Designing a minibinder against a fungal glutathione transferase

The target is a glutathione transferase from leotiomyceta: MVLKLYGSAMSTSRVLVTILEEELPYELILIDIAKGDQKTEVYKKLQPFGKVPVLDDDGFIMFESRAICKYLARKYHSGAELIPEGDDEAYGRFEQACSIEQSYFAAAAETIGTELMIKPMKGLGTPDEARVAQAEQDLDTVLAVYDKTLASQRYLVGNELTLADLFHLPNGAALIAGRWKEVFKKYPNAEKWFRGLQERESWVKAAGEAGTIL

The starting binder is: METLTELQLKAFWRFSEALNSGTTSSGTSSDMVDVLQSLSDEVDIDDSMDFFEVLDVFFKELRRYLRRRRRRRGHFDGDDDDDIRRFFRRR

Computed backbone of the complex, before any changes:
């Protein structure tokens, strides 16, 4: 069976890196966001919020990129073991790390993108400098926390890679391509950790796909 | 060495800087001005789009702009990837 992934480039990269880490065969069904293909009534039967990505696993339809990744890692187990199993405390630390990624790291990155790109592109005024400064401080804070954790272990949950690490790749890649690479440089353990994630074959391939598909 | 995604992300943030400076006095190339014009004319960023959806629209429009520029210069057999890499050379 071949997984079907409805998506685009960077907006789909979190799921794609997970598929590649699990060594799963897949087909990408390209959704043209610029044309609004995700907003059609037909597509909204698959994803009622009109968003990408969507997974179709032999008729099982689901969305939310982080949930998709957890579903795949739990069901298939065909490559890396990306969710700690059989140890309640390791699983608890894993879910804590996933929550921190979304609530602290991703939130900061997305605020930066909103103020510096979305808002100006829509003609809604200049960036709110106070919001950007707060998001940059939040990024600094979370990377400082990561740096201390990573001083004594290879990954955020322990010495084995999990989804909690991989979930950082799309936002982290965007940040490190901009001026926020300087925040990573303040925190050498976190920088080494994130650069290591970028060097994984799964991300090299996912990023290569994202850069060429459109 | 750099992936095309890395280069396009760098383009994205350079575009953001040009957009937010209020002028092109920072030495913004005519290419960046042309990208700004193309995006403003052809892309309707709607209220439901998140950061990555906007990023994907930017990737598409940058590549469309570079392809159209290649055609205007009479280079019909060019490569999109080479266009992106040249866009960033010496910038």
């Amino acid at each position: 069976m071949v997984l079907k992934l409805y998506g685009s480039a960077m907006s789909t990269s979190r799921v794609l890196v997970t598929i590649l880490e699990e060594e799963l065969p897949y087909e990408l069904i390209l959704i043209d966001i610029a044309k609004g293909d995700q907003k059609t009534e037909v597509y909204k039967k698959l994803q009622p919020f009109g968003k990408v990505p969507v997974l179709d696993d032999d008729g099982f339809i689901m969305f939310e990129s982080r949930a998709i990744c957890k579903y795949l890692a739990r069901k298939y187990h065909s490559g890396a073991e990306l969710i700690p199993e059989g140890d309640d405390e390791a699983y608890g630390r894993f879910e804590q790390a996933c929550s921190i990624e979304q609530s602290y790291f991703a939130a900061a990155a997305e605020t930066i993108g909103t103020e510096l790109m979305i808002k100006p592109m829509k003609g809604l005024g200049t960036p709110d400098e106070a919001r950007v400064a707060q998001a940059e401080q939040d990024l600094d804070t979370v990377l400082a926390v990561y740096d201390k954790t990573l001083a004594s272990q290879r990954y955020l949950v322990g010495n084995e890679l999990t989804l909690a690490d991989l979930f950082h790749l799309p936002n982290g890649a965007a940040l490190i391509a901009g001026r926020w690479k300087e925040v990573f440089k303040k925190y050498p353990n976190a920088e080494k950790w994130f650069r290591g994630l970028q060097e994984r074959e799964s991300w090299v391939k996912a990023a290569g796909e994202a850069g060429t598909i459109l | 060495m750099e992936t095309l995604t890395e280069l396009q992300l760098k383009a994205f943030w350079r575009f953001s800087e040009a957009l937010n400076s209020g002028t092109t006095s920072s030495g913004t190339s005519s290419d960046m001005v042309d990208v700004l014009q193309s995006l403003s004319d052809e892309v309707d960023i709607d209220d439901s789009m998140d950061f990555f959806e906007v990023l994907d629209v930017f990737f598409k429009e940058l590549r469309r702009y570079l392809r159209r520029r290649r055609r205007r210069r009479g280079h019909f057999d060019g490569d999109d990837d080479d266009d992106i890499r040249r866009f960033f050379r010496r910038r």

Every structure and binding effect described here, however plausible, is a computed prediction and has not been measured.

What happens with phenylalanine in place of the binder's Leu19, in helix 1, and isoleucine in place of Asp56, in helix 3? The pair is predicted to be harmful, so the starting design remains the current lead. Asp56 hydrogen-bonds to the target's Ser8 and Ser11 and to the backbone from Ala9 to Ser11. Isoleucine fits nearby but cannot accept those bonds, a likely cost. Phe19 also loses the target's Met121.

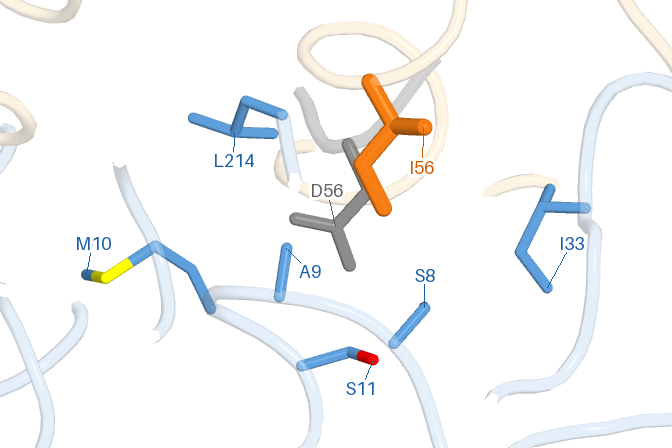
Isoleucine in place of Asp56 near the target's Ser8 to Ser11, with the old side chain gray, the new one orange and target residues blue. Throughout, dashed lines are the polar contacts of just the one model drawn; the description keeps to bonds found in a majority of the models.

How about leucine in place of Thr5, in helix 1, with glutamate in place of Phe52, in helix 3? This mutant is predicted to be harmless, but is not kept. Leu5 trades hydrogen bonds to the target's backbone for nonpolar contact with its Met10 and Trp203. Glu52 leaves the target's Pro170 and Asn171 but forms a salt bridge with Arg14. Gains and losses may cancel.

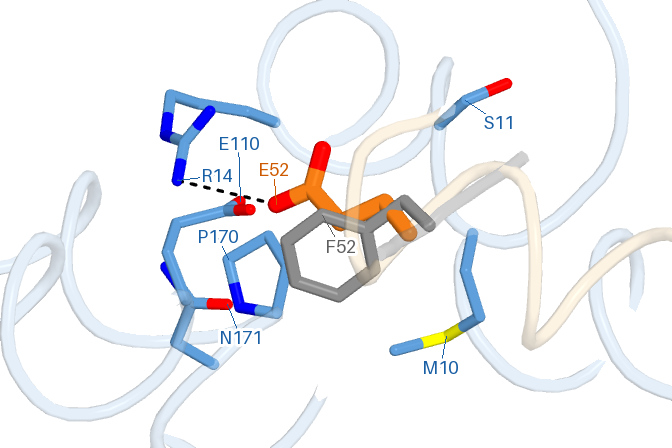
Glutamate in place of Phe52, with the target's Met10, Ser11, Arg14, Pro170 and Asn171.

Suppose helix 1 takes isoleucine in place of Lys10, tryptophan in place of Phe12 and isoleucine in place of Leu19, while helix 3 takes lysine in place of Glu53? The set is predicted to be very harmful and is dropped. Positions 10 and 12 keep their partners, the target's Ala177 and Met117, but Ile19 loses Met121. Lys53 forfeits a salt bridge to the target's Lys51 and brings a like charge to the area, which may contribute.

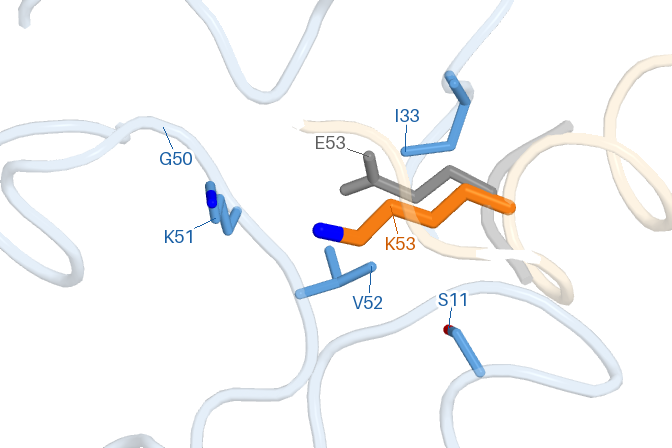
Lysine in place of Glu53, with the target's Ile33, Lys51 and Val52.

What of methionine in place of Gln8 and alanine in place of Ser16, both in helix 1? The prediction is that they are harmless, and the current lead stands. Both remove hydrogen bonds to the target's backbone, at Gly211 and Leu116 respectively, while Ala16 still rests on Met117. Neither bond seems essential.

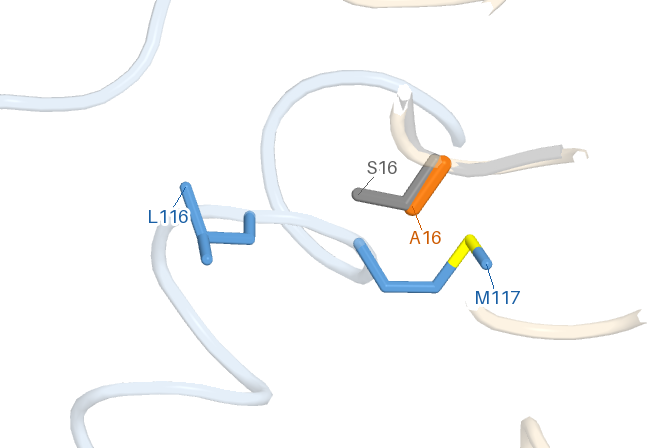
Alanine in place of Ser16, beside the target's Leu116 and Met117.

Now take leucine in place of Trp13, asparagine in place of Ile45, glutamine in place of Asp46 and leucine in place of Asp56. How does that fare? It is predicted to be harmful and is set aside. The binder docks differently. In helix 1, Trp13 had lain against the target's Leu116, Ala177, Gly178 and Trp180, whereas leucine reaches only Pro120. Loop positions 45 and 46 leave the target's Met121, Lys122 and Lys39, and position 56 loses its hydrogen bonds. With everything moving, no single swap can be blamed.

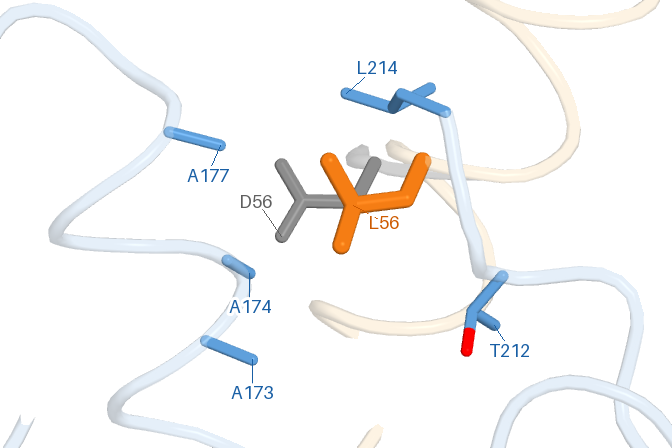
Leucine in place of Asp56 near the target's Ala173, Ala174, Thr212 and Leu214, with the old binder laid onto the new pose.

What does phenylalanine in place of Ser16 do, alongside isoleucine in place of Val57 in helix 3? This mutant is predicted to be harmful and is not adopted. Ile57 keeps the target's Ile33 and Ala34. Phe16 loses the bond to the target's Leu116 and spreads across Met117, Pro120 and Met121, while the binder's Phe15 comes off Met117. Since alanine was tolerated without that bond, crowding is the likelier explanation.

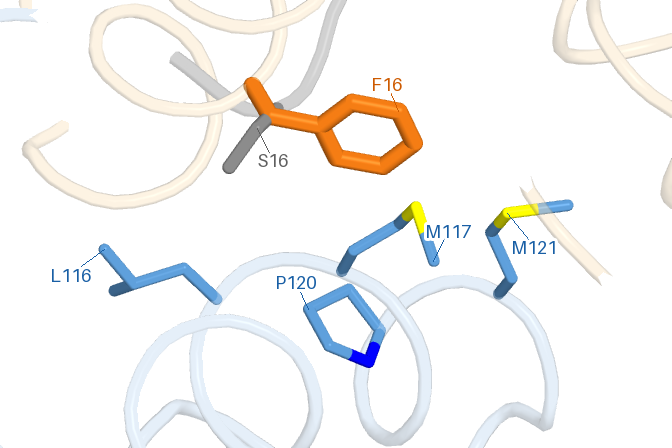
Phenylalanine in place of Ser16, with the target's Leu116, Met117, Pro120 and Met121.

What follows from phenylalanine in place of Thr5, alanine in place of Phe12, aspartate in place of loop residue Ser48 and methionine in place of Phe51 in helix 3? Together they are predicted to be helpful, and all four enter the current lead. Phe5 gives up threonine's hydrogen bonds to cover the target's Met10, Ser13, Trp203, Ala207 and Ala210, a mostly nonpolar patch suited to a broad ring. Asp48 turns a hydrogen bond with the target's Lys39 into a salt bridge. Ala12 still touches the target's Met117, and Met51 joins it there. The credit belongs to the group.

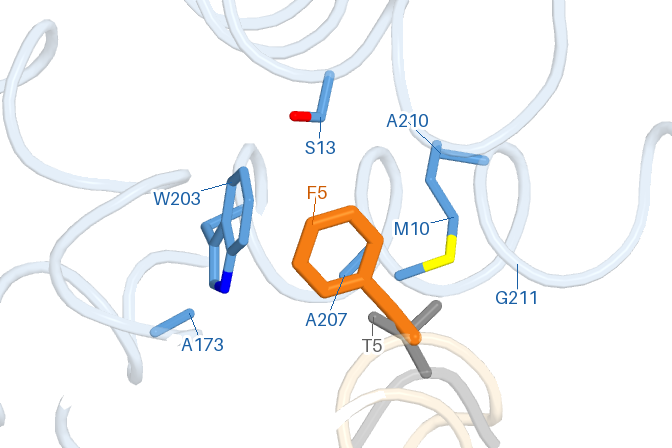
Phenylalanine in place of Thr5, with the target's Met10, Ser13, Trp203, Ala207 and Ala210.

Next, what about glutamine in place of Asp48, with isoleucine in place of Leu55 in helix 3? These swaps are predicted to be harmless, and neither is carried forward. Gln48 loses the salt bridge to the target's Lys39 but keeps a hydrogen bond from its own backbone to Lys51, so the charge looks dispensable. Ile55, like leucine, meets the target's Met10 and Met117.

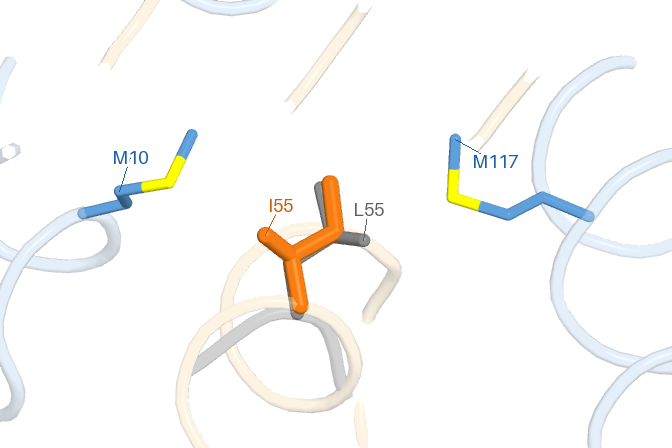
Isoleucine in place of Leu55, with the target's Met10 and Met117.

How does the binder respond to alanine in place of Asp46 and leucine in place of Met51? A harmful effect is predicted, so both are discarded. Position 46 keeps its main-chain hydrogen bond to the target's Lys122. Leu51 stays on the target's Met117 but exchanges Ala174 for Gly113 and Ile118. A branched side chain may fit less well, though the contacts give no clear cause.

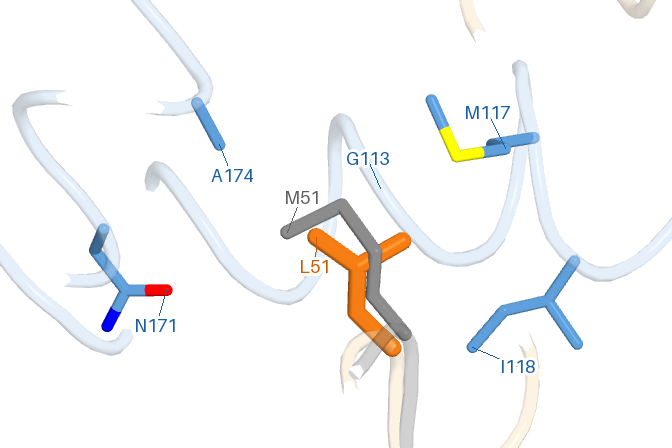
Leucine in place of Met51, with the target's Gly113, Met117, Ile118 and Ala174.

And arginine in place of Met49, in the loop, with tyrosine in place of Phe59, in helix 3? The combination is predicted to be harmful, leaving the current lead unchanged. Both positions only graze the target, before and after. Nearby, however, the binder's Asp47 loses its salt bridge to the target's Lys122, and other loop bonds rearrange. An added positive charge may unsettle a loop that faces lysines.

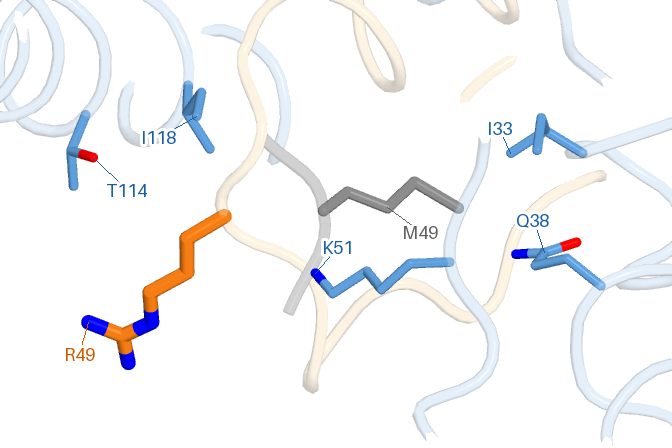
Arginine in place of Met49, with the target's Ile33, Gln38, Lys51, Thr114 and Ile118.

Consider valine in place of Ile45 and alanine in place of Asp50 in the loop, plus methionine in place of Phe52 and lysine in place of Glu53. What results? This mutant is predicted to be harmful and goes no further. Val45 adds contact with the target's Ile118, and position 50 remains marginal. Met52 keeps the target's Met10 but loses Pro170 and Asn171, with no salt bridge to compensate as glutamate had. Lys53 again breaks the pairing with the target's Lys51. Either loss could matter.

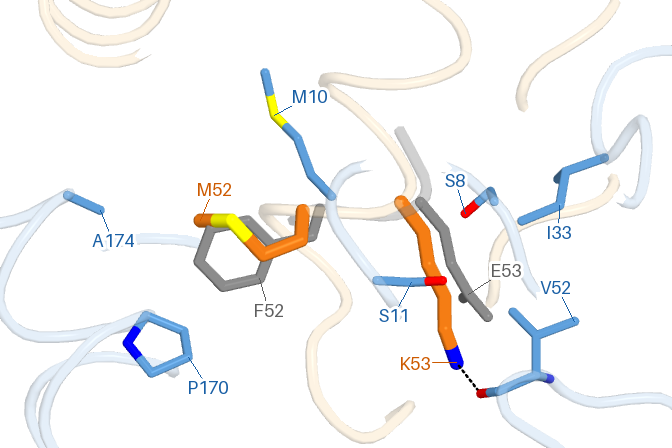
Lysine in place of Glu53 and methionine in place of Phe52, with the target's Met10, Ile33, Val52 and Pro170.

What comes of valine in place of Lys10 and methionine in place of Asn20, both in helix 1? They are predicted to be harmless, and the current lead stays. Val10 touches the target's Ala177 just as lysine did. Met20 keeps the target's Pro120 and Pro127 and replaces a hydrogen bond to Leu116 with packing, apparently an even trade.

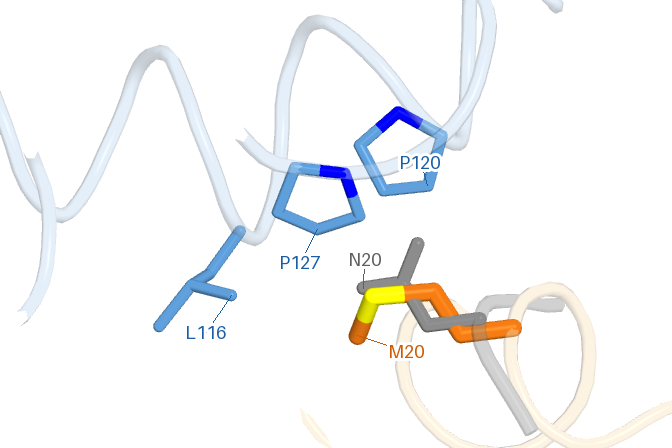
Methionine in place of Asn20, with the target's Leu116, Pro120 and Pro127.

How would helix 3 do with glutamate in place of Asp56 and leucine in place of Lys60? The outcome is predicted to be harmful, and the mutant is dropped. Glu56 still bonds to the target's Ser8 and nearby backbone but loses Ser11, suggesting that length matters as well as charge. Leu60 gives up a salt bridge with the target's Asp32 and leans on Leu214.

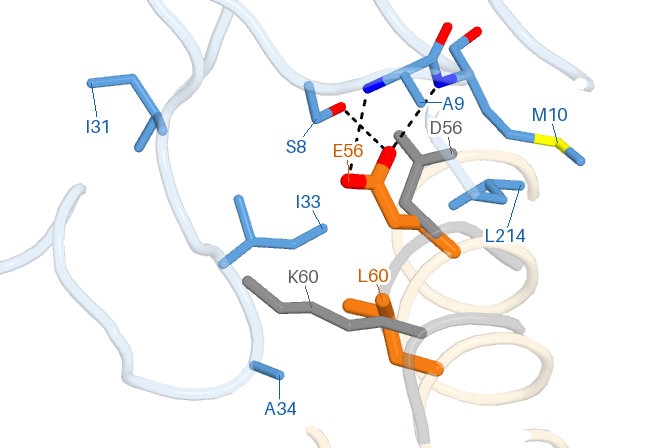
Glutamate in place of Asp56 and leucine in place of Lys60, with the target's Ser8, Ala9, Met10, Ile33 and Leu214.

What if alanine in place of Ser16 is paired with glutamine in place of Glu53? This is predicted to be harmless, though it is not retained. Ala16 again settles on the target's Met117. Gln53 loses the salt bridge to the target's Lys51, and its backbone bonds to Ser11. So lysine's trouble at this position may lie in the positive charge more than in the missing bridge.

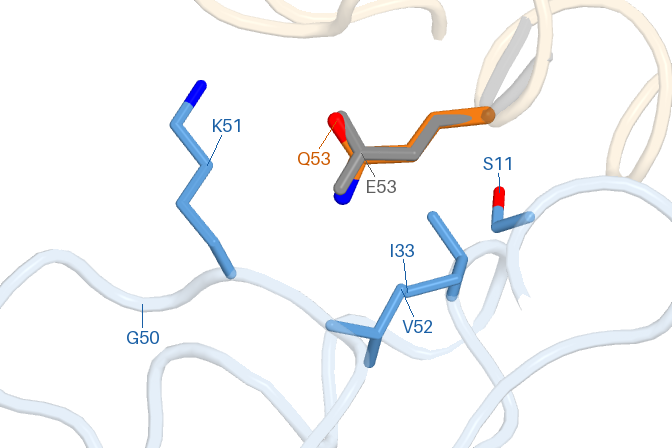
Glutamine in place of Glu53, with the target's Ser11, Ile33, Lys51 and Val52.

Where do aspartate in place of Glu53 and alanine in place of Lys60 take us? Their predicted effect is harmless, and the current lead holds. The shorter Asp53 bonds to the target's Ser11 instead of Lys51, while Ala60 leaves Asp32 and finds no lasting partner. Both salt bridges seem expendable, which casts more suspicion on Glu56 in the earlier pairing with Leu60.

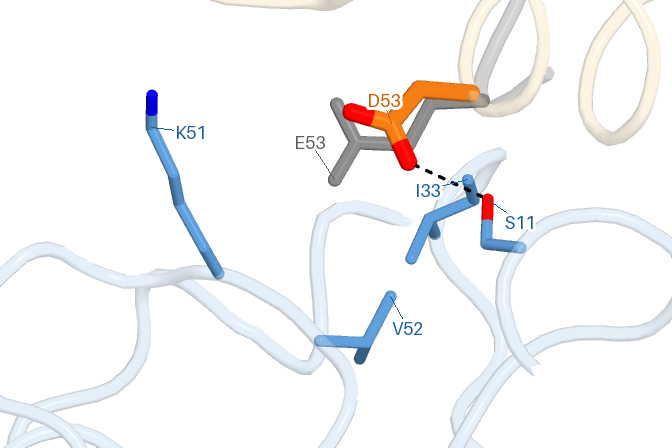
Aspartate in place of Glu53, with the target's Ser11, Ile33, Lys51 and Val52.

What about arginine in place of Lys10 and phenylalanine in place of Ile45? The pair is predicted to be helpful, and both join the current lead. Arg10 only brushes the target's Ala177. Ile45 had been resting on the target's Lys122, and the larger ring reaches Met121 too, although the binder's Asp47 loses its salt bridge. Better nonpolar cover is a plausible reason, but neither swap is tested alone.

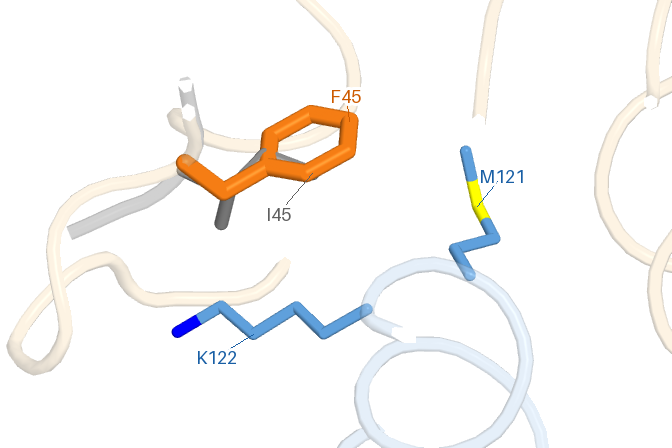
Phenylalanine in place of Ile45, with the target's Met121 and Lys122.

What happens with phenylalanine in place of Met49 and aspartate in place of Glu53? This mutant is predicted to be harmful and is not kept. Phe49 presses on the target's Ile33, which methionine only skimmed, and Asp53 loses the bridge to Lys51. Asp53 was tolerated in an earlier mutant, so the rigid ring is the likelier cause, though the background has changed.

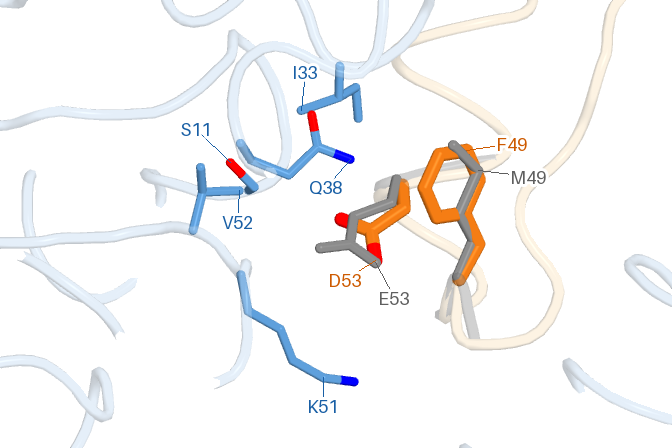
Aspartate in place of Glu53 and phenylalanine in place of Met49, with the target's Ile33, Gln38 and Lys51.

The best design overall, predicted to bind better than the start, carries Phe5, Arg10, Ala12, Phe45, Asp48 and Met51: METLFELQLRAAWRFSEALNSGTTSSGTSSDMVDVLQSLSDEVDFDDDMDMFEVLDVFFKELRRYLRRRRRRRGHFDGDDDDDIRRFFRRR

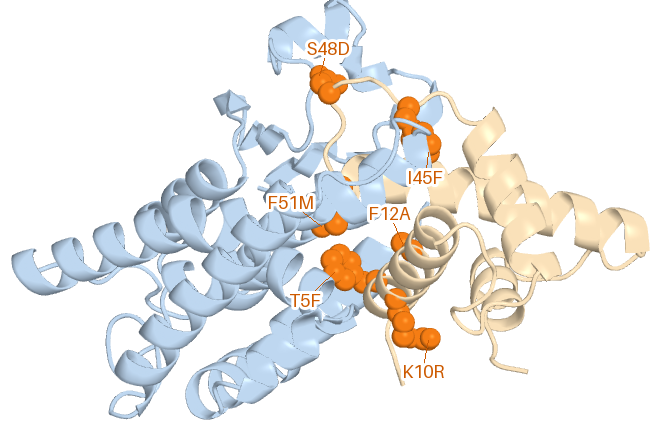
The final complex, with the target pale blue, the binder pale orange and side chains that differ from the start as orange spheres.

What, then, does this target want? The predictions favor broad nonpolar cover, though the evidence comes from combined swaps. That means aromatic rings at binder position 5, against the target's Met10 and Trp203, at 13, against Leu116 and Trp180, and at 45, against Met121 and Lys122. Flexible methionine at binder position 51 and leucine or isoleucine at 55 suit the target's Met117.

Among polar contacts, the predictions favor keeping the binder's Asp56, a short acid that bonds to the target's Ser8, Ser11 and the backbone beside them. Binder position 53 can be acidic or neutral and polar, and position 16 does best small. The salt bridges from binder positions 48, 53 and 60 appear optional. The swaps to avoid, each seen only in mutants predicted to be harmful, are lysine at 53, a bulky ring at 16, and the replacements tried for Trp13, Leu19, Asp46, Met49 and Asp56.